# Design review: a minibinder for a nicotinate-nucleotide adenylyltransferase

The target is a probable nicotinate-nucleotide adenylyltransferase from Eubacteriales, or possibly one domain of it.

Target sequence: MRRAIYGGSFNPIHNDHVKLALQFAEQFELDKVTLIPTHYTPLKDNSHIADGEHRYQMCLLATQGHPKLEVSDIELRREGPSYTADTIAQLMNGEDSLYLIVGADMYMTLDKWHDCQFIFDHVTILVAPRDEVDYDSLNEKYLFYREQYDCRTLIAHQAIGELSSTLVREGIAAGADVSHMIAPRVLDYIRQHDLYQ

Starting minibinder, 91 residues: MSEELEKEFEEIIEKLEEFLEELEEEEAKEALRKVIEKAEEVKKNFNAEKLEELYEEAREAIKEIPFKYYDEASEILVKIERLGEKVKRAE

Folding the sequences together gives this model.
């Protein structure tokens, strides 16, 4: 099975998250894209982060009806720091080909991630270019990772998206209409649990 | 070997030929021509081992292709790899 890992806070998951996951599944012929909400334990008060169980449930609601998309609470169930290398190690089964979806900004920092050589050894990196991407910078990092770490990287078609979880949260707090930014079932969940007030 | 898998491979060859016509840079064209030549050899002896060899040649050829085409190159590379996996399971 060709399985991609798509990690993020998903606070909340929005329509561009789902669109990107589906685009990756189609372009790279993935059998599954596993959305993995991060376990977040801030050292400081971060009142803008919904509880992990809520973020997990919202991901489940947003991905209903998409047979290639699934959600895992594997990082939420781990104690202590949650590293992507540990998630990869737990998901390895000898039969699946593993891929890691990252945005361009995260891609630029992969060599600083915990146990990055292990990550590069066991997954192919799938990079989502941003709108107005500086391809020279992306190319430079691609060559560096390929030569220094033997990193396998594939580049997705550029996705155009204007949504962010911050825009959703700010809209909700202001009483604005955010129904075009998130799935109806997710908006209902947010209202039911008074999230992001 | 399934006739459907061989038809899928012919579609991949067509995509490679279309990509060759899109490239403007002669070094990139030469690298892609070598991939297409290997693909025609694989067509004559269609099996998983030969598709793996084609995949590795395509991976090396992508190094000569300008980065602005890498989204298309990545897509084609994946199609070759996926076909190789299907053929291997059928063997």

The site spans helices, strands and loops. The target's Y135, L138, Y142 and I155 form a largely hydrophobic patch, with R146 nearby. Its Q27, F28, L154 and H157 line the middle, and R2 and E29 belong to a charged edge. The starting binder meets these mainly through helix 4.

All structures and binding outcomes here are computational predictions, and none has been measured. Each trial makes one or more replacements in the reference, meaning the best design up to that point.

## Helix 4 across the site

Trial 1 replaces the binder's S74 with asparagine (S74N), for a large predicted loss in affinity. S74 rests against the target's L154 and hydrogen-bonds to the backbone of I155. The variant cannot be placed reliably on the target, but asparagine may be too long to make that close approach.

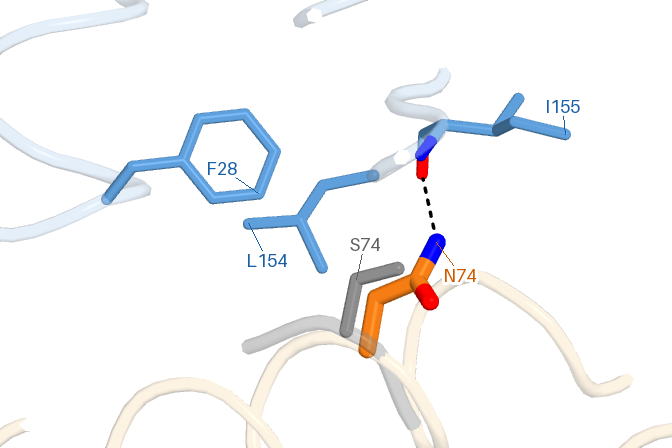
S74N beside the target's F28, L154 and I155, with the old side chain gray, the new one orange and target residues blue. Each close-up shows one of several predicted models, with close polar atoms joined by dashes; a bond that most other predictions lack is treated as absent in the text.

In trial 2, one would expect the V78H variant to bind far more weakly than the reference. The binder's V78 lies against the target's F28 and E29. No dependable binding arrangement emerges for histidine, whose ring may need more room than this spot offers.

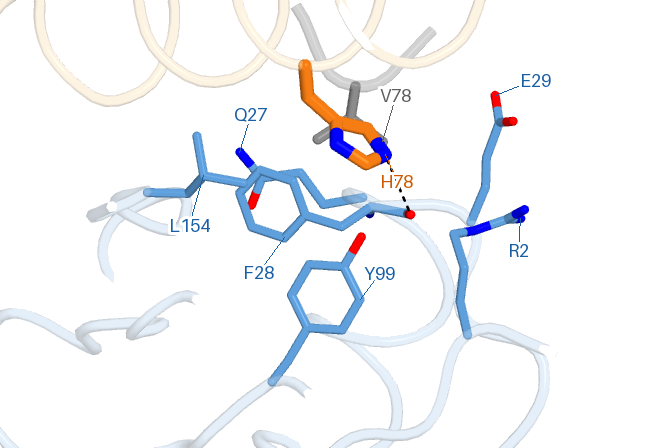
V78H near the target's R2, F28 and E29.

With E81V in place in trial 3, the binder is predicted to fall far short of the reference. E81 forms a salt bridge with the target's R2. The variant's contacts are uncertain, but valine has neither the charge nor the reach to pair with that arginine, which plausibly explains the loss.

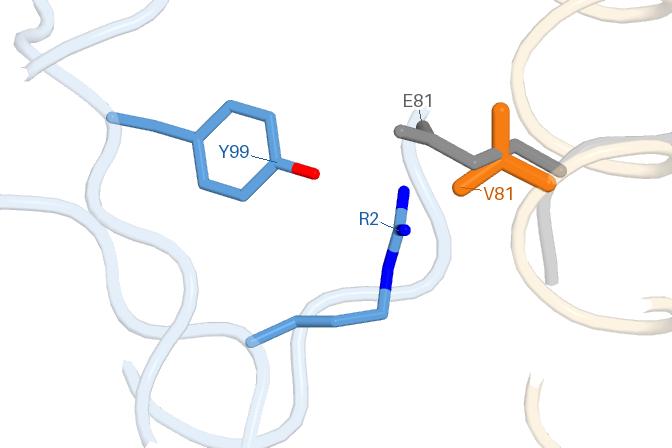
E81V, laid onto the earlier design's pose, with the target's R2 and Y99.

Swapping in S74L in trial 4 leaves a much weaker predicted binder. Leucine might seem a good partner for the target's L154, but it gives up the hydrogen bond to I155, and no convincing complex results. Together with S74N, this suggests that the position needs serine's small size, its hydroxyl, or both.

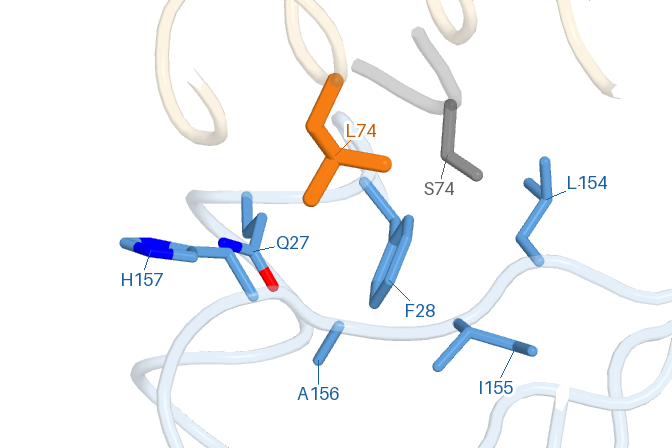
S74L among the target's F28, L154, I155 and H157.

Trial 5 combines F67L, Y70L, V78E and R82I, and the variant is computed to be by far the weaker binder. In the reference, F67 and Y70 cover the hydrophobic patch, V78 touches the target's F28 and E29, and R82 forms a salt bridge with its D31. The replacements remove both rings and the bridging charge and put an acid near E29. With no reliable complex, the cost cannot be divided among them.

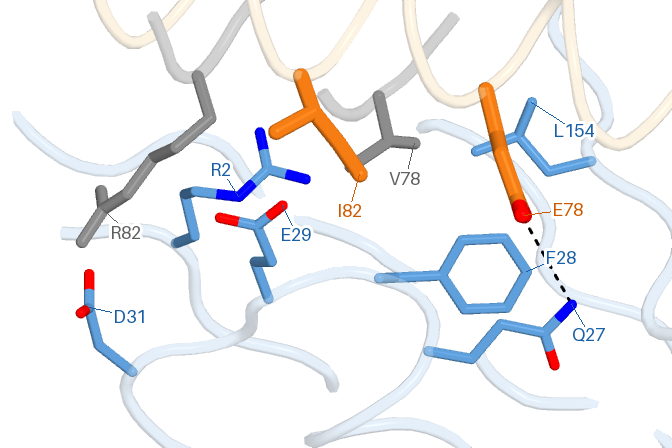
V78E and R82I with the target's R2, F28, E29 and D31.

Trial 6, V78I, gives a predicted loss in affinity, though a milder one than V78H. Isoleucine keeps valine's hydrophobic, branched character and adds just one carbon, yet the variant's placement becomes uncertain. Space beside the target's F28 and E29 appears tight.

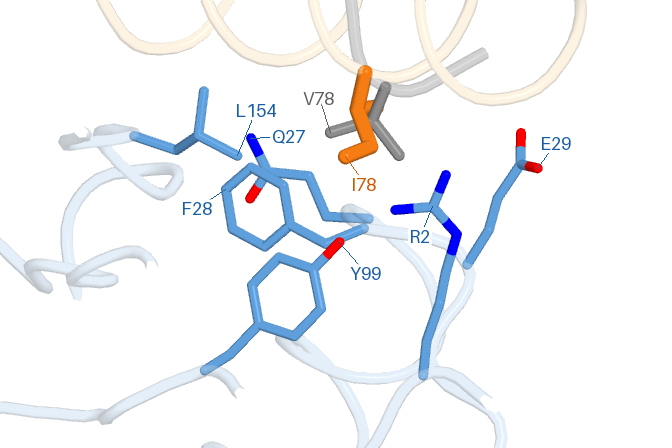
V78I beside the target's F28, E29 and L154.

Trial 7 brings K63Q, F67E, E72H and E81T, and one would expect much weaker binding. Beforehand, the binder's K63 leans on the target's R146, while E72 only grazes H157. Charge on the hydrophobic patch from position 67 and loss of E81's bridge to R2 are both plausible causes, but neither is isolated and the new contacts are unresolved. The starting design remains the reference.

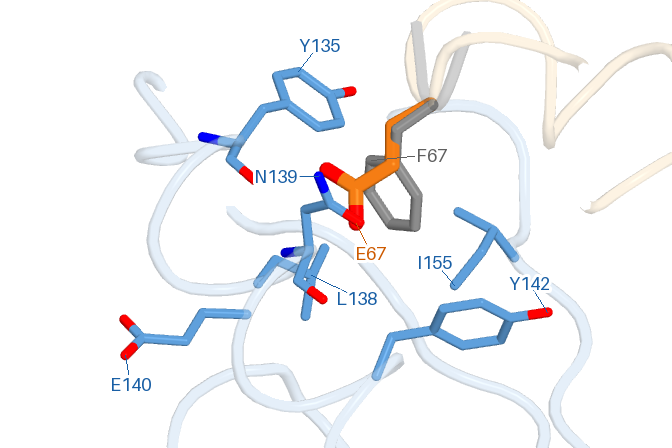
F67E, laid onto the earlier design's pose, with the target's Y135, L138, Y142 and I155.

With V78S in place in trial 8, the binder is predicted to outperform the reference, and the replacement is carried forward. Serine keeps contact with the target's F28 and trades packing against E29 for a hydrogen bond to R2. A small hydroxyl seems to suit this cramped, partly polar spot. On helix 3, the binder's R59 also gains a salt bridge to the target's D150 and a backbone hydrogen bond to R146, despite nearing that residue's positive charge, so the benefit may not be wholly local.

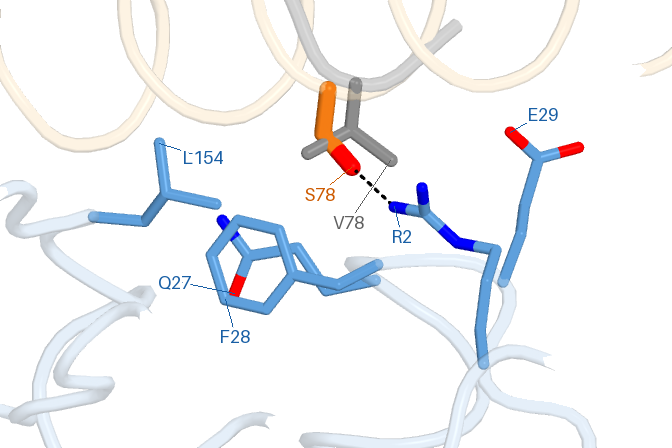
V78S with the target's R2, F28 and E29.

## The charged edge and the hydrophobic patch

Swapping in E81L in trial 9 leaves a far weaker binder in the prediction. In the reference, E81 pairs with the target's R2 and hydrogen-bonds to Y99, whereas leucine hardly reaches either. The binder's E75 also loses its hydrogen bond to H157, and R82 its bridge to D31. As with E81V, a hydrocarbon appears unable to stand in for the carboxylate.

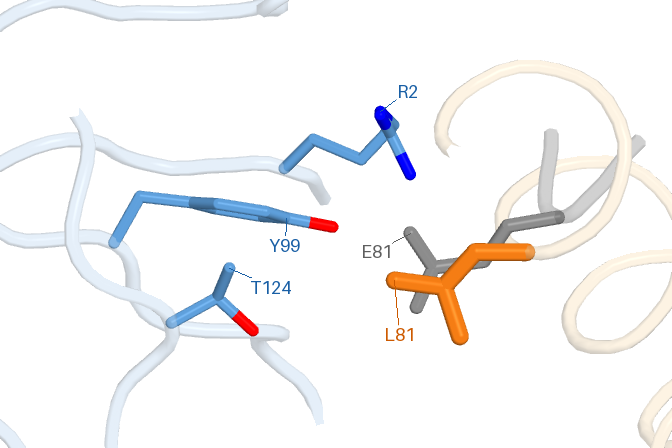
E81L near the target's R2, Y99 and T124.

The Y70L variant of trial 10 is modelled as about equal to the reference in binding, and it is not kept. Leucine sits against the target's Y142 and I155 as tyrosine does, suggesting that hydrophobic bulk matters more here than a ring. Polar links from the binder's R59, E60 and E85 to the target's C151, R146 and S97, respectively, disappear at little apparent net cost.

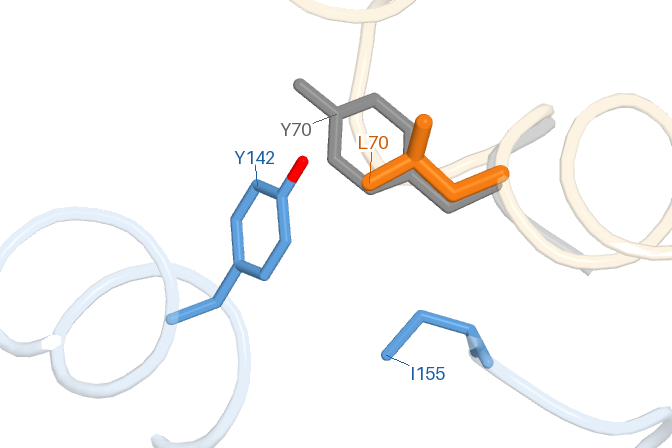
Y70L against the target's Y142 and I155.

Trial 11 groups F67H, S78F, E81W and E85N, for a large computed loss in affinity. The replacements make the patch contact more polar, put a big ring at position 78, and remove both acids that pair with the target's R2. Any of these could contribute, and there is no trustworthy complex to distinguish them.

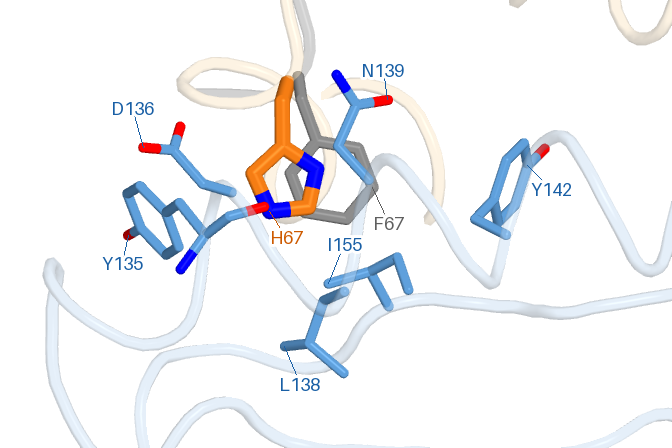
F67H, laid onto the earlier design's pose, with the target's Y135, L138, N139 and Y142.

## The Q27 contact and helix 3

In trial 12, one would expect D71G to bind more tightly, and this variant becomes the reference. The binder's D71 touches and hydrogen-bonds to the target's H157. Glycine drops those contacts and retains only the backbone hydrogen bond to Q27. The contacts do not explain the gain, though shedding a partly buried charge could help.

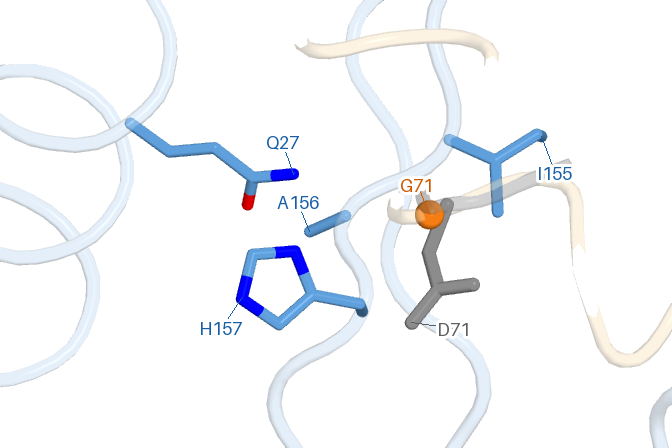
D71G near the target's Q27 and H157.

With R59Y, F67S, E72Y and S78V in place in trial 13, the binder is predicted to underperform the reference. Y59 loses the bridge to the target's D150 but adds contacts with R152 and T153, while position 72 still only brushes H157. S67 keeps N139 but leaves Y135, L138 and I155, and V78 gives up the hydrogen bond to R2. These losses may outweigh the gains, which include a bridge from the binder's E56 to R152, but no single replacement can be blamed.

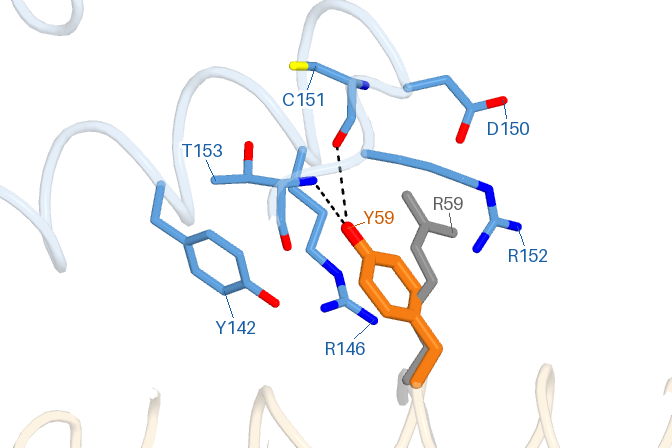
R59Y among the target's R146, D150, C151, R152 and T153.

Swapping in E75S in trial 14 yields a stronger predicted binder, and the replacement is kept. In the reference, E75 merely rests against the target's Q27, whereas serine hydrogen-bonds to it. The short, neutral side chain may be better positioned to meet that glutamine.

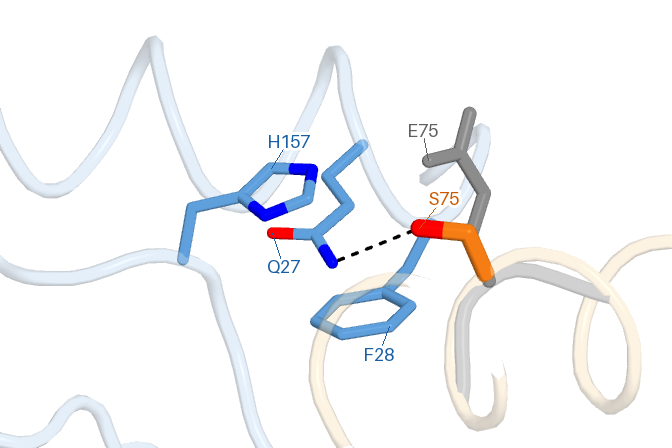
E75S beside the target's Q27, F28 and H157.

Trial 15 builds L32M, I62V, E64D and L77M into the reference. The variant is computed to be the stronger binder, and all four are kept. The binder's V62 settles against the target's Y142, which I62 scarcely reaches, and M77 preserves leucine's contact with L154. Positions 32 and 64 make no consistent target contact before or after. The Y142 contact is a possible explanation, but no variant tests it alone.

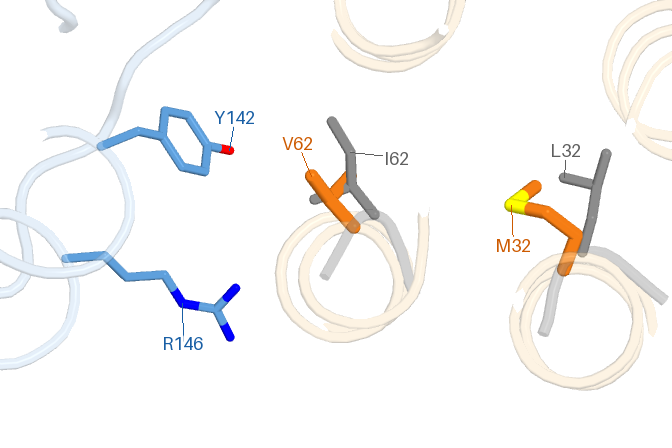
I62V and L32M, with the target's Y142 and R146.

## The whole interface

The trial 15 design is the best overall, with far better predicted binding than the start and a confidently modelled interface. It carries L32M, I62V, E64D, D71G, E75S, L77M and V78S.

Final sequence: MSEELEKEFEEIIEKLEEFLEELEEEEAKEAMRKVIEKAEEVKKNFNAEKLEELYEEAREAVKDIPFKYYGEASSIMSKIERLGEKVKRAE

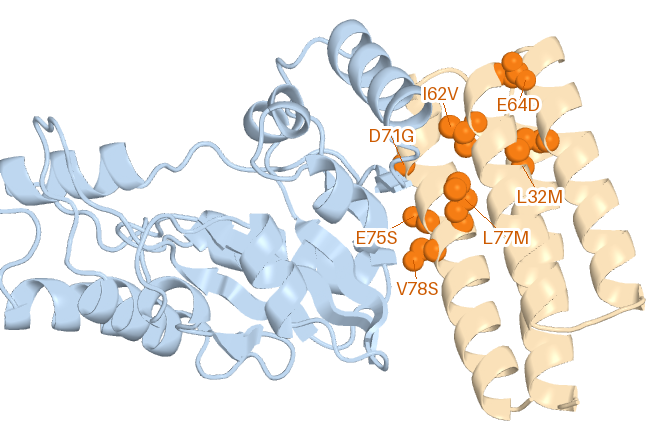
The final complex, with the target pale blue, the binder pale orange and side chains that differ from the start as orange spheres.

The predictions favor small side chains where helix 4 crosses the middle of the site: glycine at binder position 71 and serines at 74, 75 and 78. The serines hydrogen-bond to the target's I155 backbone, Q27 and R2, respectively, and S78 also bonds to the F28 backbone.

Over the hydrophobic patch, they favor large nonpolar groups. Position 70 accepts tyrosine or leucine, and F67 is worth keeping, although it is only ever replaced alongside other residues. At the charged edge, they favor glutamate at 81, which pairs with the target's R2, as does the binder's E85. Helix 3 adds V62 against the target's Y142 and salt bridges from E56, R59 and E60 to R152, D150 and R146, none tested singly.

The predictions argue against added bulk at 74 or 78, a hydrophobic residue at 81 and, less certainly, a smaller or more polar residue at 67.